The target is a barstar (barnase inhibitor) domain-containing protein from Bacillota.

Target sequence: MSEEIKNIIQYITNKDLVSIKMKLKSNDKIHIVELDGTYIKSWEDYICEIQNRFKFPTSCLDSVDRYLDWMRDLEWLDKEEFVLIINHFNDFCNDNPKIKEEIISDYENVILPFWQDEVKNVVVDGKAKHFLVYLVG

Starting binder sequence: MEFFSDPRIRRYLEIMYDEPELFAEIDVLEDFLREALREAIRRGASKIEIRQLYLRAYFLAKKYGFSEEELDRIRALYRAV

The predicted pose of the binder on its target:
């Protein structure tokens, strides 16, 4: 049954992104976060963007655990689906490859699996939701 | 929107982030969360604040590798809210 929800990270082109965004904009139950990798060089840059774009209730600067907890809640958004787009991914945290790798690993191993399956066991009446990540080259 | 503006409620959450080693035993974590949720409810905390207190405790319990039965004790506290 849960095969219908597959939360994955996809590496795409700008051409692919155009058609994807056209589909996404037709649905007001999707929360779309679009980052520009040319302006994100550090963890602080990333977190400032994420907490603003996902409208975190409190700051999570200097705490990966706070960030991960908020990313596994998102109830205040009242949305059915989440999409993260990182434009210019080659430039994203380019001078900090360990940070870049850790951010992506947390999506793949913590955030996306939570929304795909784990949420049903953690939260009373929790429902799996689509959470897709597009890395644009 | 001002979440965790009440310093007593915020203190419960901050302790779990700042001193996680205090909660390496399930009985301690369970008693702490029970008190945190009770106090938060009494003080009129929002559903989002109550949910975050619970989620922090649950993910902390999972990090310590508590058994599924022990995790269910934590889930049961949230279920009772």
């Amino acid at each position: 049954m849960s095969e219908e929800i597959k939360n994955i990270i996809q590496y795409i082109t700008n051409k692919d992104l155009v058609s994807i965004k056209m589909k996404l904009k037709s649905n007001d139950k999707i929360h779309i976060v679009e980052l520009d990798g040319t302006y994100i060089k550090s963890w602080e840059d990333y977190i400032c963007e994420i907490q603003n774009r996902f409208k975190f209730p409190t700051s999570c600067l200097d705490s990966v655990d706070r960030y991960l907890d908020w990313m596994r809640d998102l109830e205040w958004l009242d949305k059915e689906e989440f999409v993260l787009i990182i434009n210019h991914f080659n430039d994203f945290c380019n001078d900090n490859p360990k940070i870049k790798e850790e951010i992506i690993s947390d999506y793949e191993n913590v955030i996306l699996p939570f929304w795909q399956d784990e949420v049903k066991n953690v939260v009373v009446d929790g429902k799996a939701k689509h959470f897709l990540v597009y890395l644009v080259g | 929107m001002e979440f965790f503006s009440d310093p007593r409620i915020r203190r419960y959450l901050e302790i779990m982030y700042d001193e996680p080693e205090l909660f390496a035993e399930i009985d301690v974590l369970e008693d702490f969360l029970r008190e945190a949720l009770r106090e938060a409810i009494r003080r009129g905390a929002s559903k989002i604040e109550i949910r975050q207190l619970y989620l922090r405790a649950y993910f902390l319990a999972k990090k310590y590798g508590f058994s599924e039965e022990e995790l269910d004790r934590i889930r049961a506290l949230y279920r009772a809210v």

All structures and effects on binding here are computed estimates, and none has been tested by experiment.

Is Y17→R, in the binder's first helix, harmful or helpful to the complex?

Result: Very harmful, the prediction says. The tyrosine packs against target D65, R66 and D69 and hydrogen-bonds to D69. With arginine, no reliable binding arrangement emerges. A positive charge might seem suited to the aspartates, but it probably cannot replace the ring's fit.

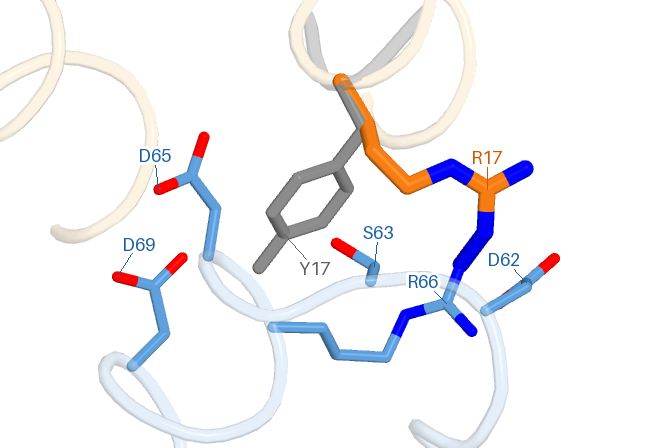
Y17→R near target D65, R66 and D69, with the old side chain gray, the new one orange and target residues blue. In every panel, a dashed line is a polar contact in that particular model; the text goes by what most predictions agree on, which may be fewer bonds.

In which direction does Y17→M shift affinity for the target?

Result: Steeply downward, as modeled. Methionine still rests on target D65 and R66 but loses D69, having no hydroxyl to offer it. The salt bridges from binder D18 to target R66 and binder K63 to target D65 also disappear.

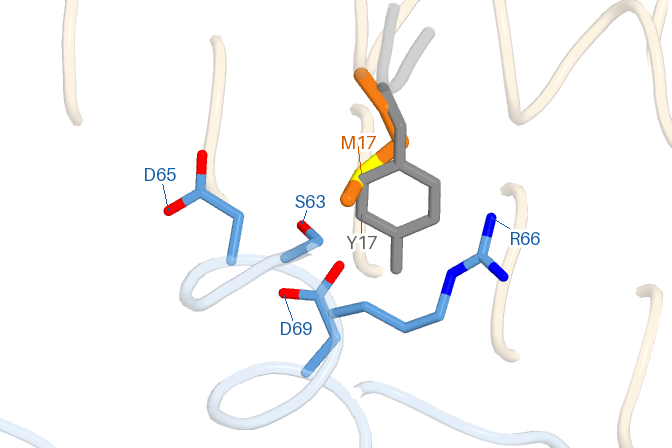
Y17→M beside target D65, R66 and D69.

Would F59→R, in the binder's fourth helix, strengthen its grip?

Result: No, the predicted grip is far weaker. Phenylalanine lies against target R72 and F114, whereas the arginine variant finds no convincing placement. Losing aromatic packing and bringing like charges together are both plausible causes.

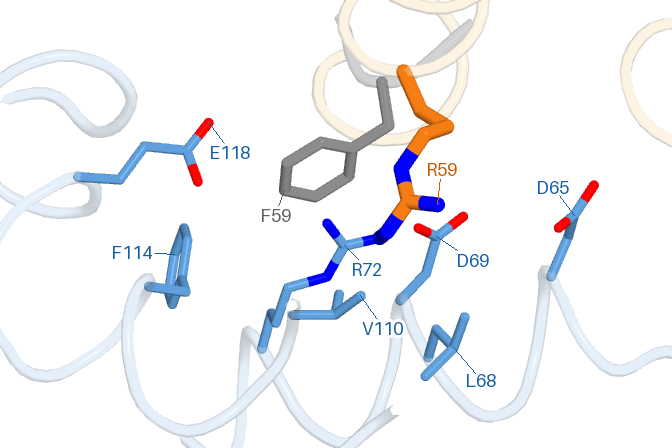
F59→R near target R72 and F114.

Does R51→K, also in the fourth helix, harm or help the complex?

Result: It is predicted to help. Lysine keeps arginine's packing on target D73 and V123 and its salt bridge to D73, and adds a bridge to E75. Serving both acids may outweigh the hydrogen bonds that neighboring binder Q52 loses. This variant becomes the current lead.

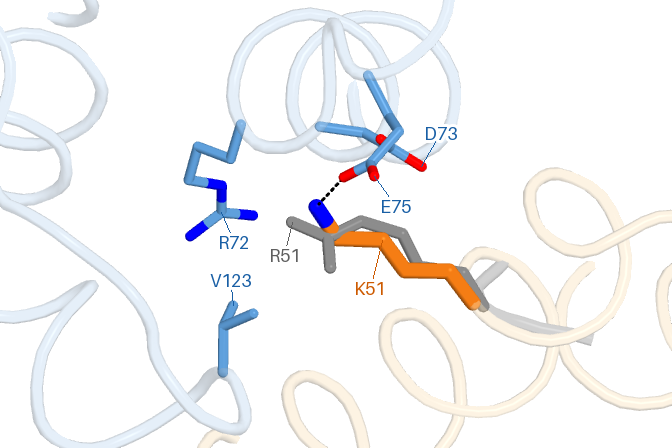
R51→K among target D73, E75 and V123.

Which way does F59→Y move affinity?

Result: Neither way; computed affinity is about the same. The ring stays on target R72 and F114, while tyrosine also reaches V122 and hydrogen-bonds to E118. Elsewhere, gains and losses are mixed. Either aromatic residue appears to fit, and the current lead keeps F59.

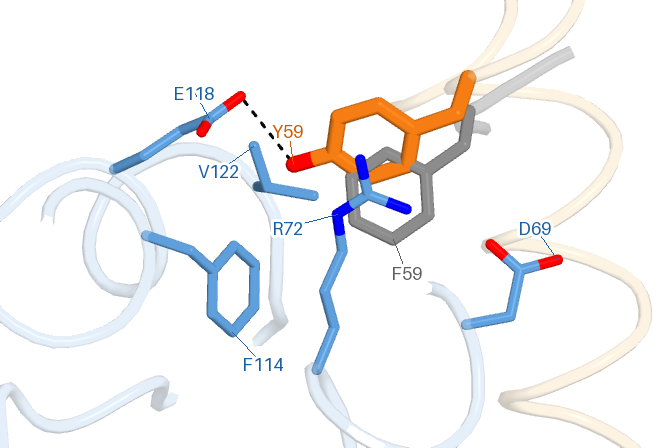
Y replacing F59 beside target R72, F114, E118 and V122.

Would R75→Q, in the binder's fifth helix, tighten its hold?

Result: No, the modeled hold weakens. Arginine only grazes target N121 and V122. Glutamine hydrogen-bonds to the N121 backbone, and binder Q52 regains its hydrogen bonds, so contacts do not explain the decline. Arginine's charge may matter near this acid-rich target.

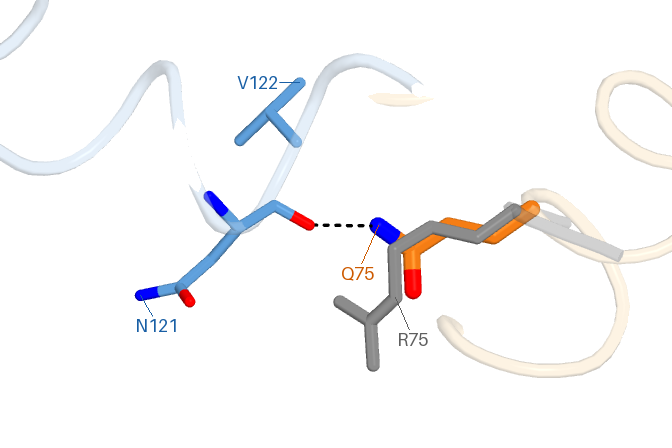
R75→Q next to target N121 and V122.

Is R75→E harmful or helpful?

Result: It is predicted to be very harmful. Glutamate brushes target N121 and V122 much as arginine does, and lightly meets V124. Since reversing the charge costs more than removing it, longer-range electrostatics is a reasonable explanation.

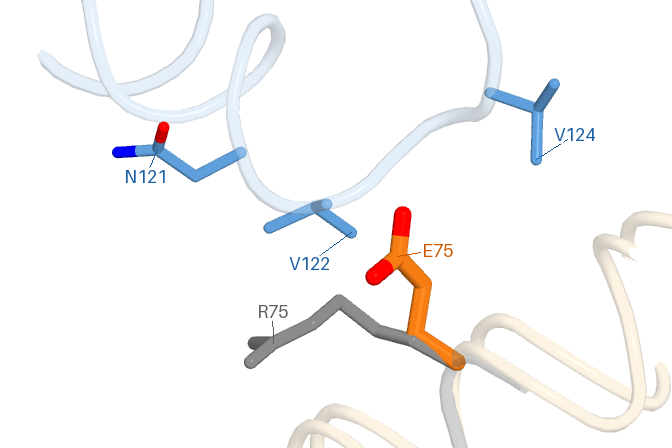
R75→E near target N121, V122 and V124.

In which direction does F3→P, in the binder's N-terminal loop, shift affinity?

Result: Upward; affinity likely rises. Both side chains pack on target P57. Binder I48 moves from target W76 to P57 and W70, and binder Q52 recovers its hydrogen bond to the target D69 backbone. Proline's smaller, rigid ring may let this region settle better. The mutation joins K51 in the current lead.

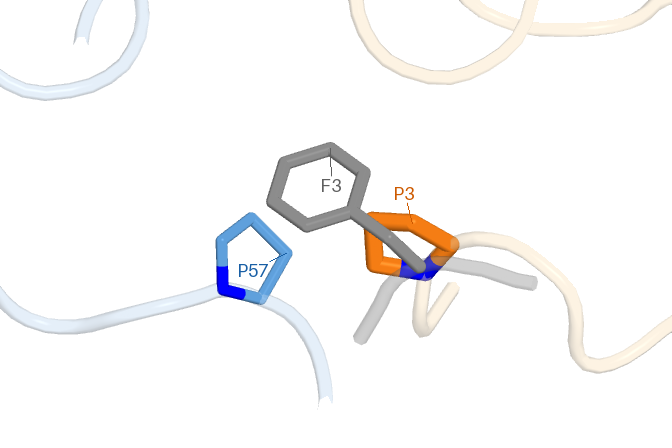
F3→P against target P57.

Would R75→Y strengthen the binder's grip?

Result: No, binding is expected to weaken. Tyrosine turns arginine's glancing contact into real packing on target V122 and V124, but apparently that cannot make up for the missing positive charge.

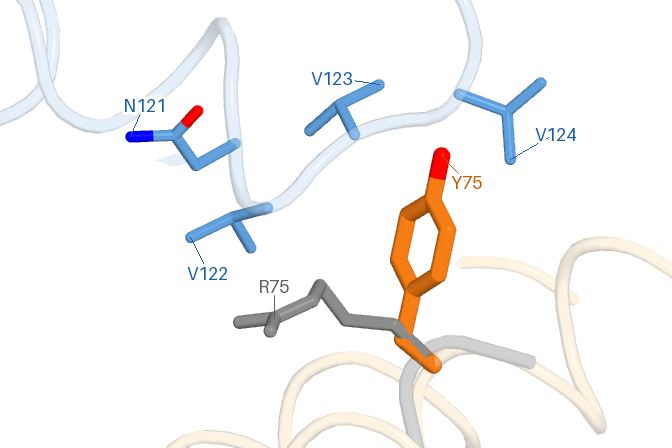
R75→Y beside target V122 and V124.

Does Y78→I, in the fifth helix, harm or help the complex?

Result: It harms the modeled complex. Isoleucine packs on target V124 as tyrosine does, but neighboring binder R79 loses its contact with that valine. The broad ring may support the helix against this target loop better than a short, branched side chain.

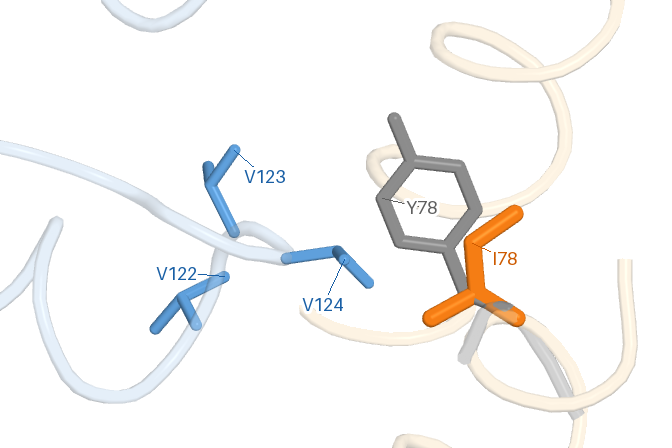
Y78→I near target V123 and V124.

Which way does Q52→H, in the fourth helix, move affinity?

Result: Upward, by prediction. Histidine keeps the packing on target D69 and W70 and the hydrogen bond to D73, though not the one to the D69 backbone. Binder F4 now meets target W70, binder K51 packs on target E75, and binder I48 returns from target P57 and W70 to W76. A flat, polar ring plausibly suits a spot between tryptophan and aspartates. The current lead now carries P3, K51 and H52.

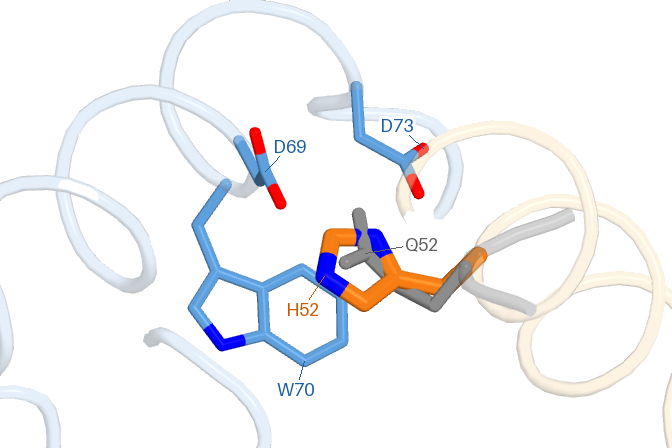
Q52→H among target D69, W70 and D73.

Would Y17→Q give the binder a firmer hold?

Result: No, the computed hold is much weaker. Glutamine hydrogen-bonds to target R66 but gives up tyrosine's packing and its bond to D69. Binder E14 also loses its salt bridge to target R66. Polarity alone seems insufficient here.

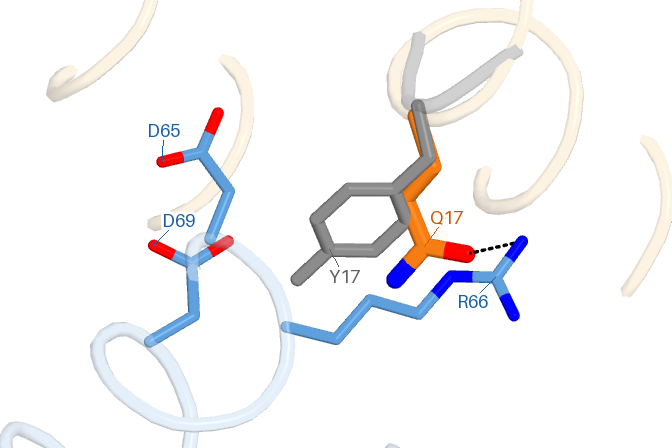
Y17→Q facing target D65, R66 and D69.

Is L55→M, in the fourth helix, harmful or helpful?

Result: Harmful, in the prediction. Leucine packs on target D73, while methionine extends to R72 and F114 as well. The added contacts do not account for the decline, though a longer, more flexible chain might crowd the surface that binder F59 uses.

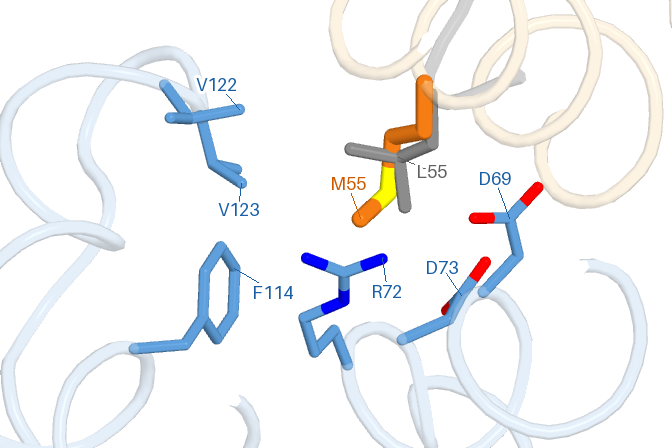
L55→M near target R72, D73 and F114.

In which direction does K47→Y, in the same helix, shift affinity?

Result: Neither; affinity is likely about unchanged. Tyrosine keeps lysine's packing on target E75 but cannot form its salt bridge. That bridge may be dispensable because binder K51 also pairs with E75. The current lead retains K47.

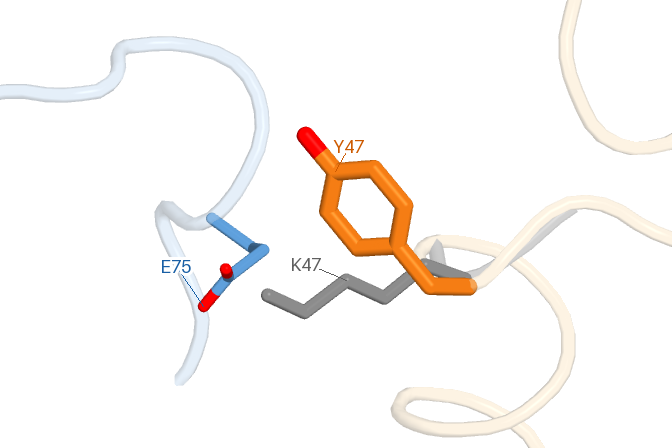
K47→Y beside target E75.

Would I9→L, in the binder's first helix, strengthen its grip?

Result: No, predicted binding stays roughly where it is. Neither side chain touches the target consistently, and swapping similar hydrophobic residues probably disturbs the helix little. I9 stays.

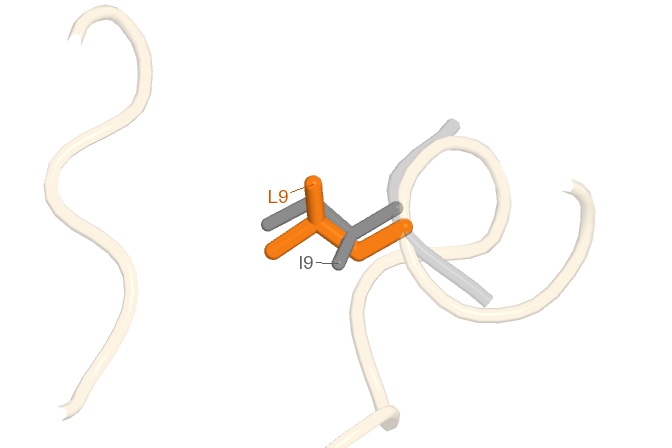
I9→L, with no target residue close enough to draw.

Does Y17→L harm or help the complex?

Result: It is predicted to do severe harm. Leucine packs on target D65 and R66 but misses D69, and binder E14 and D18 both lose their salt bridges to R66. As with the other replacements, the likely shortfall is tyrosine's combination of a broad ring and a hydroxyl.

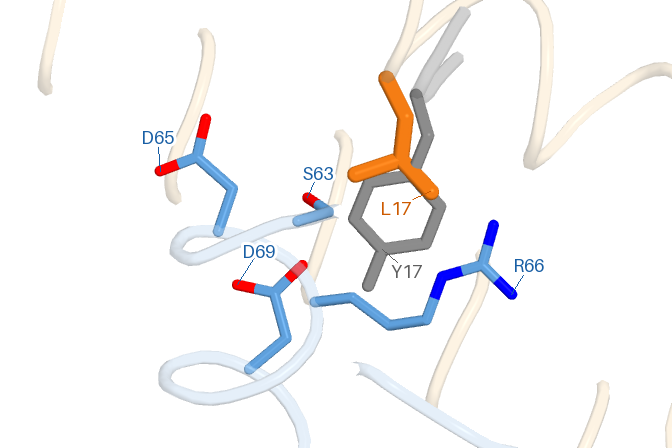
Y17→L near target D65, R66 and D69.

The best design overall combines F3→P, R51→K and Q52→H. It is predicted to bind far better than the starting binder, and its interface is modeled with confidence.

Final binder sequence: MEPFSDPRIRRYLEIMYDEPELFAEIDVLEDFLREALREAIRRGASKIEIKHLYLRAYFLAKKYGFSEEELDRIRALYRAV

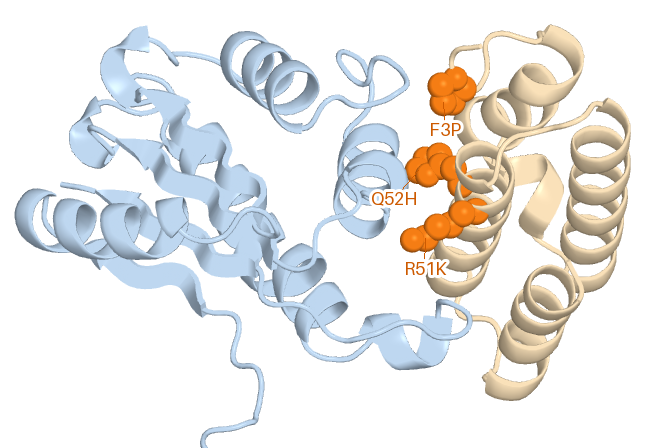
The whole final complex, with the target pale blue, the binder pale orange and side chains that differ from the start as orange spheres.

For this target, the predictions favor well-fitted rings supported by complementary charges. Binder position 17 calls for tyrosine, lying across target D65, R66 and D69, and position 59 for phenylalanine or tyrosine against target R72 and F114. Along the fourth helix, lysine at 51 pairs with target D73 and E75, histidine at 52 fits beside W70 and D73, and leucine is preferred to methionine at 55. At the edges, the models favor proline at binder position 3, arginine at 75 and tyrosine at 78.

The binder's other contacts are not tested by mutation but follow similar chemistry. R56, K62 and K63 pair with target acids, E14 and D18 pair with target R66, and Y54 and Y58 cover target V122.

The predictions argue against replacing binder Y17, putting arginine at 59, or removing the positive charge at 75, especially by reversing it. Positions 9 and 47 tolerate the changes tried. Extra contacts alone are a poor guide, since several variants gain them without any predicted gain in binding.